Changing a Minibinder Against a Bacterial Cytochrome c

The surface this binder covers, on a cytochrome c from Pseudomonadota, is part helix and part loop. Short helices supply threonine, leucine and isoleucine side chains, and the surrounding loops add histidines, charged residues and exposed backbone. The binder is a 64-residue minibinder that lays its first helix along this surface and reaches the loops with its second.

Target sequence: MKKILLISTLLISLSSISYSDNHYPITRDSQLMIARGKIAYQNNCVSCHQVNLSGAENWKGVDEDGHRKAPPLNGTGHTWHHDDETLHKIIKYGLVGIISDYEGKMGAFGDKLNDKDIDSVLAYIKSFWPDDYYKHQINLSK

Starting binder sequence: MSLSDLTLNPLELLIEELSLKLSYFIENFPSASGDRRERIIRRIERTSRQLARVIRAYRERIAQ

Every structure and every effect on binding described here is computed, and none is measured. Each mutant is compared with the parent sequence, meaning the best design up to that point.

Taken on its own, E17M appears to strongly disfavor binding in the prediction. In the parent sequence, E17 on the binder's first helix forms a salt bridge with target R68 and rests against target L95. Methionine could offer a nonpolar surface to the leucine but cannot pair with the arginine. The mutant has no reliably modelled placement, so blaming the lost charge is an inference. E17 stays.

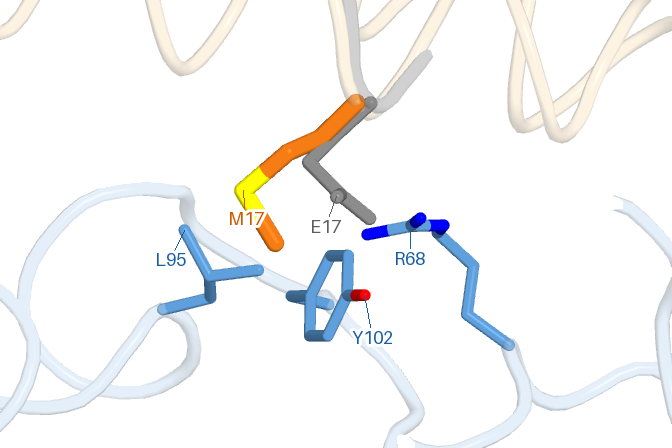
E17M beside target R68, L95 and Y102, with the old side chain in gray, the new one in orange and target residues in blue. Throughout, dashed lines are the polar contacts of just the one model drawn; only those that persist from model to model count as bonds in the text.

R39K is probably a tighter binder than the parent sequence, as modelled. Position 39 lies on the binder's second helix, and neither arginine nor lysine makes lasting contact with the target there. Both are positively charged, and the contacts do not explain the gain. This mutant becomes the parent sequence.

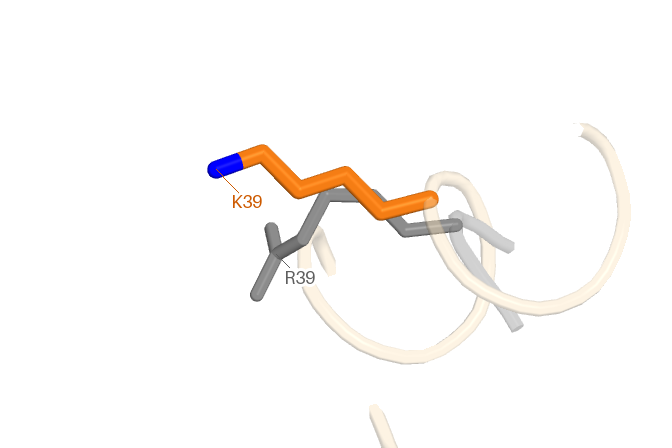
R39K, with no target residue near enough to be drawn.

For R43V, the predicted binding outlook is negative. Binder R43 reaches from the second helix to hydrogen-bond with the backbone of target D65, whereas the short, nonpolar valine stays out of contact. Elsewhere, binder F25 gains contact with target V62, and a hydrogen bond to target S100 is lost by binder Q50 and gained by binder R53. With several things shifting, the cause is uncertain. The change is dropped.

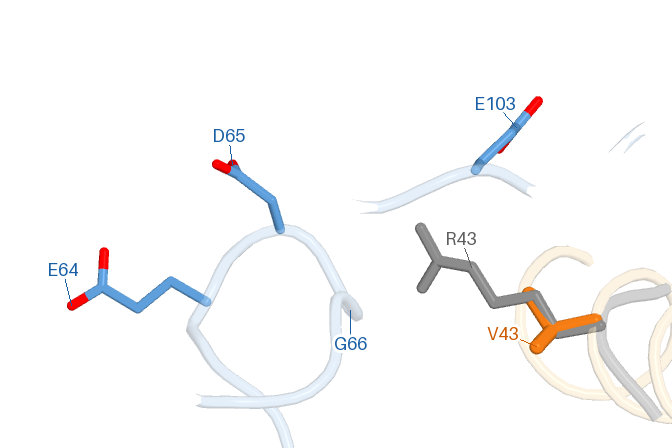
R43V near target E64, D65, G66 and E103.

The computed outcome of Q50R is a large loss of binding. Q50, on the binder's second helix, lies against target I99 and hydrogen-bonds to the backbone of target S100 and D101. A glutamine amide can both donate and accept hydrogen bonds, while arginine's side chain is a longer, charged donor. It may fit this loop poorly, although the mutant's position is too uncertain to tell. Q50 is kept.

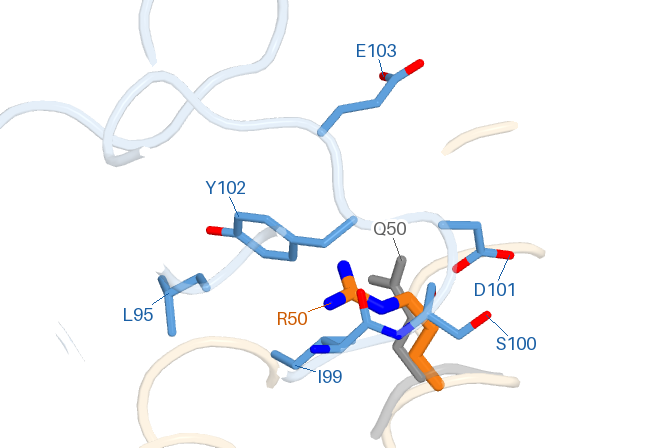
Q50R laid onto the parent's pose, near target I99, S100, D101 and Y102.

The L3F mutant is predicted to bind less well than the parent sequence. L3, in the binder's opening loop, only grazes target I98. Phenylalanine settles against both I98 and I99 of the target, and further along binder E16 gains a hydrogen bond to target H82 and binder R43 touches target G66. These additions do not explain the loss, and they show that more contact need not mean a better design. Leucine stays.

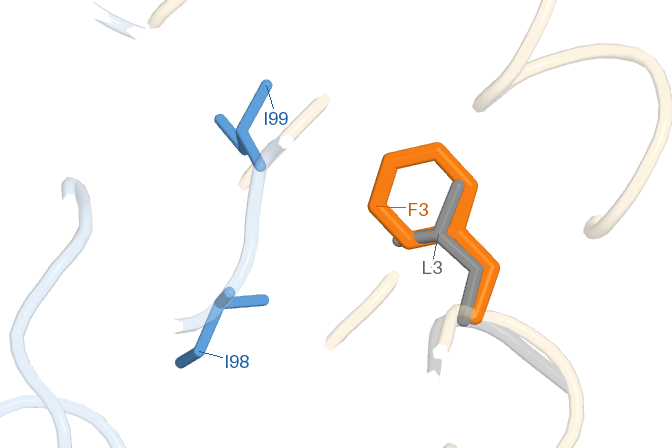
L3F beside target I98 and I99.

By itself, E17D appears to disfavor binding in the model. Aspartate keeps the salt bridge to target R68 and hydrogen-bonds to target Y102, but gives up the contact with target L95. Binder L18 also loses target I99, and binder Q50 loses its bond to the target S100 backbone. Read alongside the larger loss with methionine, this suggests that both the charge and the reach of glutamate matter. E17 is retained.

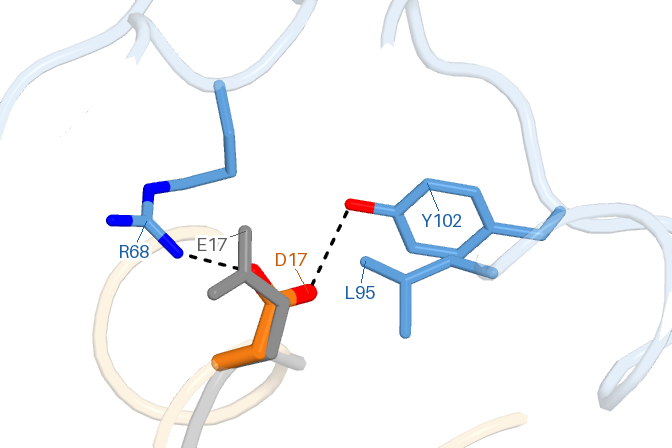
E17D with target R68, L95 and Y102.

P10K is expected to bind far more loosely than the parent sequence. P10 sits near the start of the binder's first helix, against target T86. Lysine replaces its compact ring with a long, positive chain near target K89, so crowding or repulsion is plausible. No dependable complex emerges to check either idea, and the change is discarded.

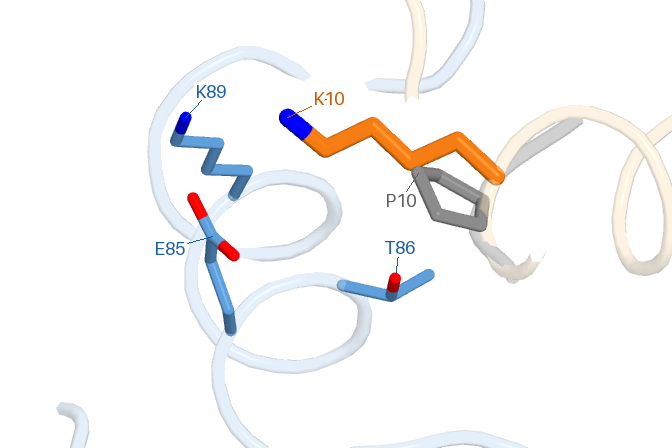
P10K near target E85, T86 and K89.

The modelled binding outlook for L13F is positive. Leucine at this position on the binder's first helix touches target H82, T86 and I90, and phenylalanine keeps the same partners. A broader, flat ring probably covers this patch more fully, since it suits both the histidine ring and the isoleucine's nonpolar surface. F13 joins the parent sequence.

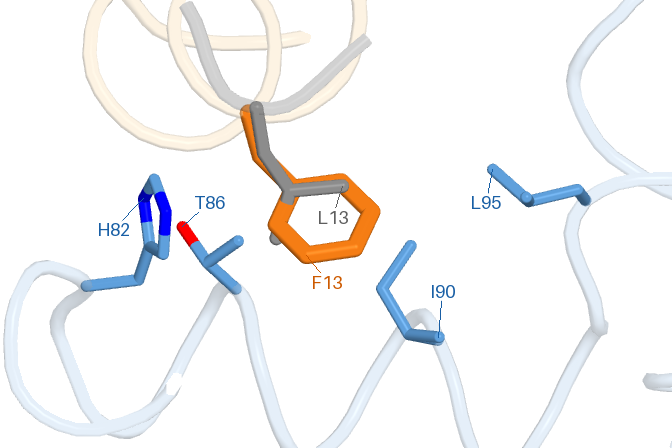
L13F among target H82, T86, I90 and L95.

The predicted outcome of F25H is no real change in binding. Toward the far end of the binder's first helix, histidine lies against target V62 and G66 just as phenylalanine does, although binder L20 loses touch with target K60. A smaller, more polar ring seems to serve about as well here. With nothing gained, F25 remains.

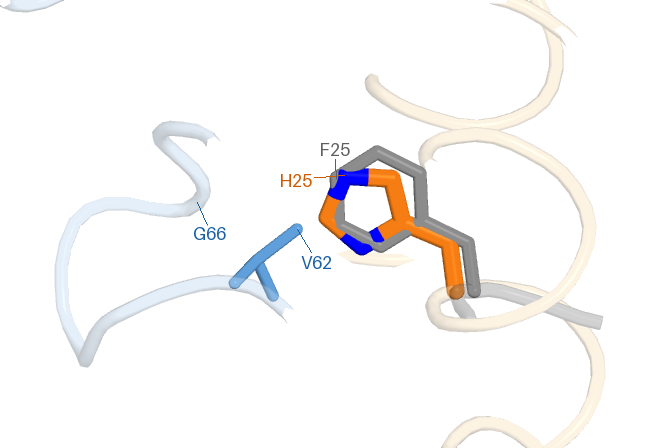
F25H against target V62 and G66.

The Y24S mutant outperforms the parent sequence in predicted binding. Binder Y24, on the first helix, contacts target G61 and V62, and the much smaller serine reaches the same residues. The ring is therefore dispensable, and a small polar group may let the helix sit more comfortably against this loop, though the contacts do not establish that. S24 is carried forward.

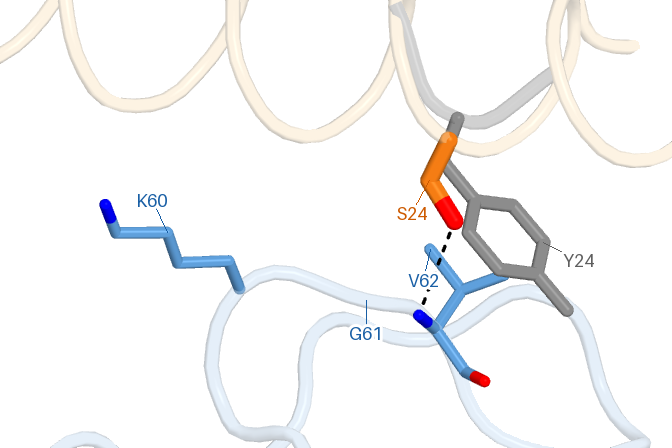
Y24S beside target K60, G61 and V62.

Taken together, N9L and P10T appear to favor binding in the prediction. At the start of the binder's first helix, leucine keeps N9's contact with target D83 but gives up its hydrogen bonds to the D83 backbone and to target T86. Threonine still rests against T86 and now hydrogen-bonds to it through both side chain and backbone. Proline lacks both a hydroxyl and a backbone NH, so this is new chemistry at position 10. Neither change is tested alone, so the credit belongs to the pair, and both enter the parent sequence.

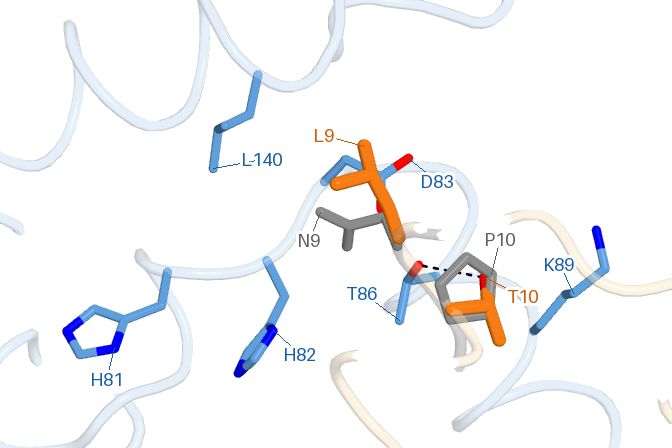
N9L and P10T near target H82, D83, T86 and K89.

R43G is probably indistinguishable from the parent sequence in computed binding. Glycine gives up the arginine's bond to the target D65 backbone and its contact with target G66. Meanwhile, binder R46 gains a bond to the target D101 backbone, and binder S24, which in the current parent bonds to the backbone of target K60, switches to that of V62. Since glycine is tolerated, losing the arginine's contacts is unlikely to be the whole reason valine fared worse in an earlier parent. R43 stays.

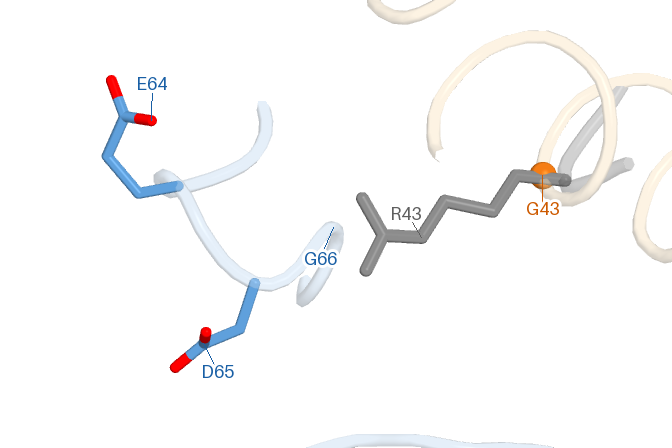
R43G near target E64, D65 and G66.

For F25Y, the predicted binding outlook is neutral. Tyrosine preserves the contacts with target V62 and G66 and adds a hydrogen bond to the G66 backbone, while binder R43 loses its contact with that glycine. Like histidine, it suggests that this site accepts different rings without rewarding added polarity. The parent sequence keeps F25.

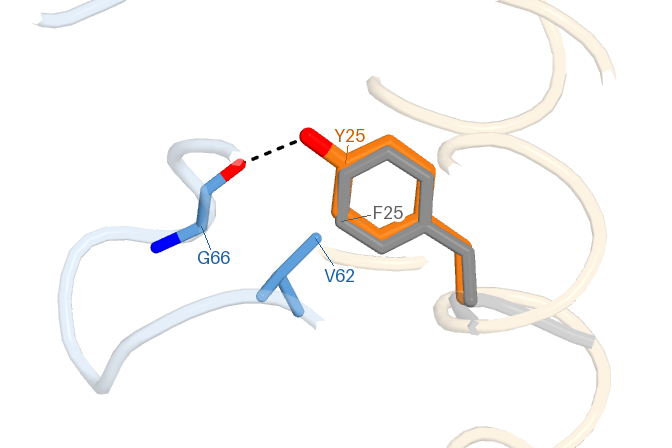
F25Y against target V62 and G66.

The modelled outcome of F13H with K21Y is a large loss of binding. On the binder's first helix, H13 hydrogen-bonds to target H82 and the H81 backbone but leaves target T86 and I90. Y21 keeps the lysine's contacts with target R68 and Y102 and adds L95, but loses its bond to the target E103 backbone. Binder T10 also loses its backbone bond to target T86, and binder E16 trades target H78 for H81. The helix seems to shift out of its seat, but neither change can be singled out. Both are dropped.

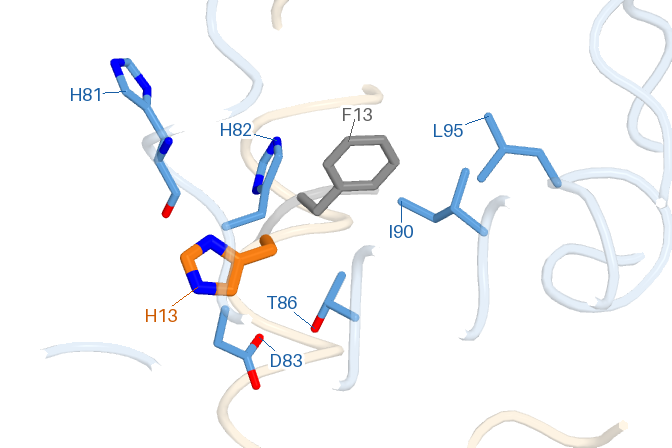
F13H, from the mutant that also carries K21Y, near target H81, H82, T86 and I90.

The K21T mutant is predicted to underperform the parent sequence. Threonine touches and hydrogen-bonds to target R68 but no longer reaches target Y102 or the E103 backbone. Binder E16 again leaves target H78, and binder E17 loses its close packing with R68. Lysine's long, flexible chain and terminal amine probably bridge these target loops in a way that threonine cannot. K21 is kept.

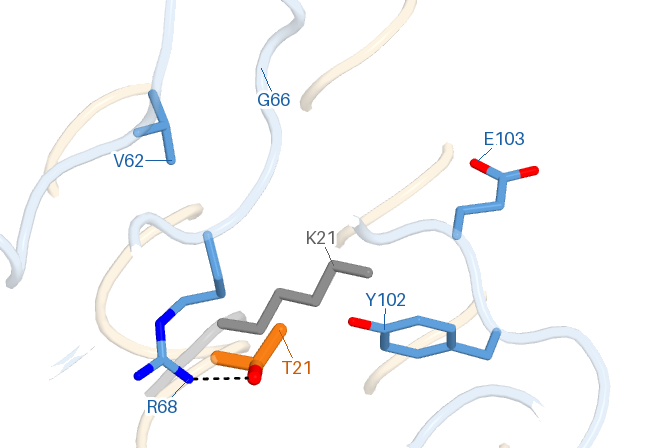
K21T near target R68, Y102 and E103.

On its own, T7V appears to disfavor binding in the model. T7, in the binder's opening loop, only brushes target E85 and T86, while valine sits against E85. Swapping a hydroxyl for a methyl beside a carboxylate may be unfavorable, but so small a difference in contacts leaves the reason open. T7 remains.

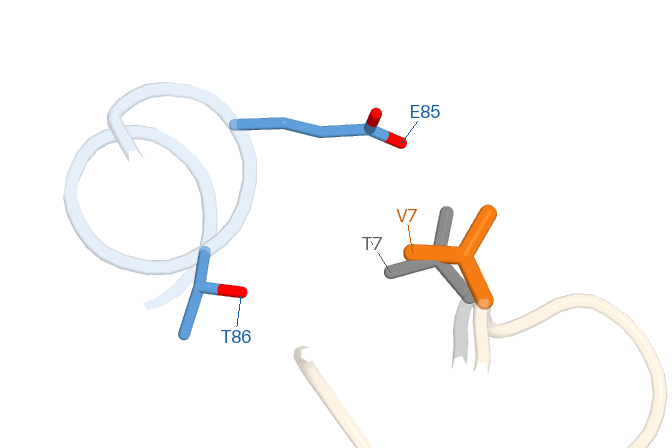
T7V beside target E85 and T86.

S24L is expected to bind much more loosely than the parent sequence. Leucine loses serine's hydrogen bond to the target K60 backbone and its contacts with target G61 and V62, leaning on target K60 and R68 instead. New contacts form around this loop, but binder T10 loses its backbone bond to target T86 and binder E16 loses target H78. The larger tyrosine could sit against G61 and V62, so leucine's branched, nonpolar shape is a likelier cause than size alone. S24 stays.

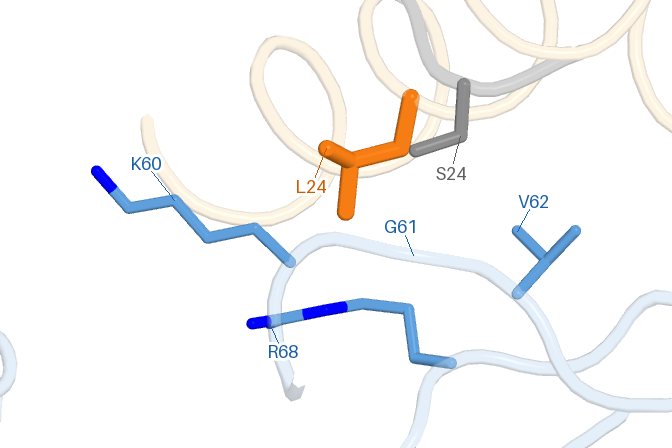
S24L near target K60, G61, V62 and R68.

The best design overall carries N9L, P10T, L13F, Y24S and R39K. Its predicted binding is far better than that of the starting sequence, and its interface is modelled with confidence.

Final binder sequence: MSLSDLTLLTLEFLIEELSLKLSSFIENFPSASGDRREKIIRRIERTSRQLARVIRAYRERIAQ

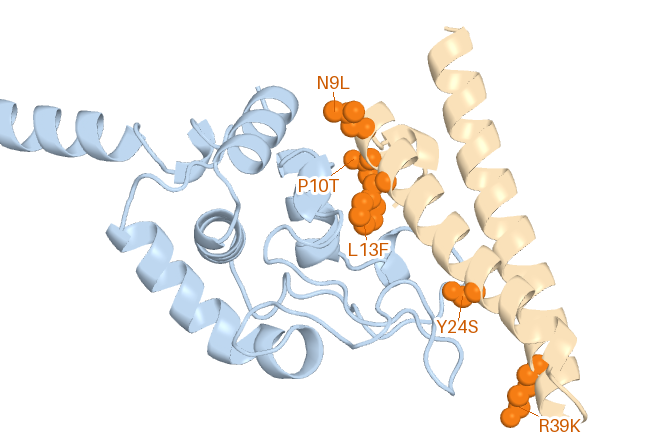
The final complex, with the target in pale blue, the binder in pale orange and the side chains that differ from the start as orange spheres.

For this target, the predictions favor an interface carried mainly by the binder's first helix. They favor leucine and threonine together at positions 9 and 10, against target D83 and T86, and phenylalanine at 13, over target H82, T86 and I90. Binder L14 and L18 cover the nonpolar patch around target I98 and I99, though neither is varied here. In the middle of the helix, the preference is for long charged side chains: glutamate at 17 to pair with target R68, and lysine at 21 to reach target Y102 and the E103 backbone. Serine does best at 24, while 25 accepts any of the aromatic rings tried. On the second helix, the predictions favor glutamine at 50 against the target's S100 and D101 backbone and, for no evident reason, lysine at 39.

They argue against shortening or neutralizing binder E17, and against lysine at 10, threonine at 21, leucine at 24, valine at 43, arginine at 50 and the pairing of H13 with Y21. Making the binder's opening loop more hydrophobic at position 3 or 7 also lowers predicted binding, even though it adds contact.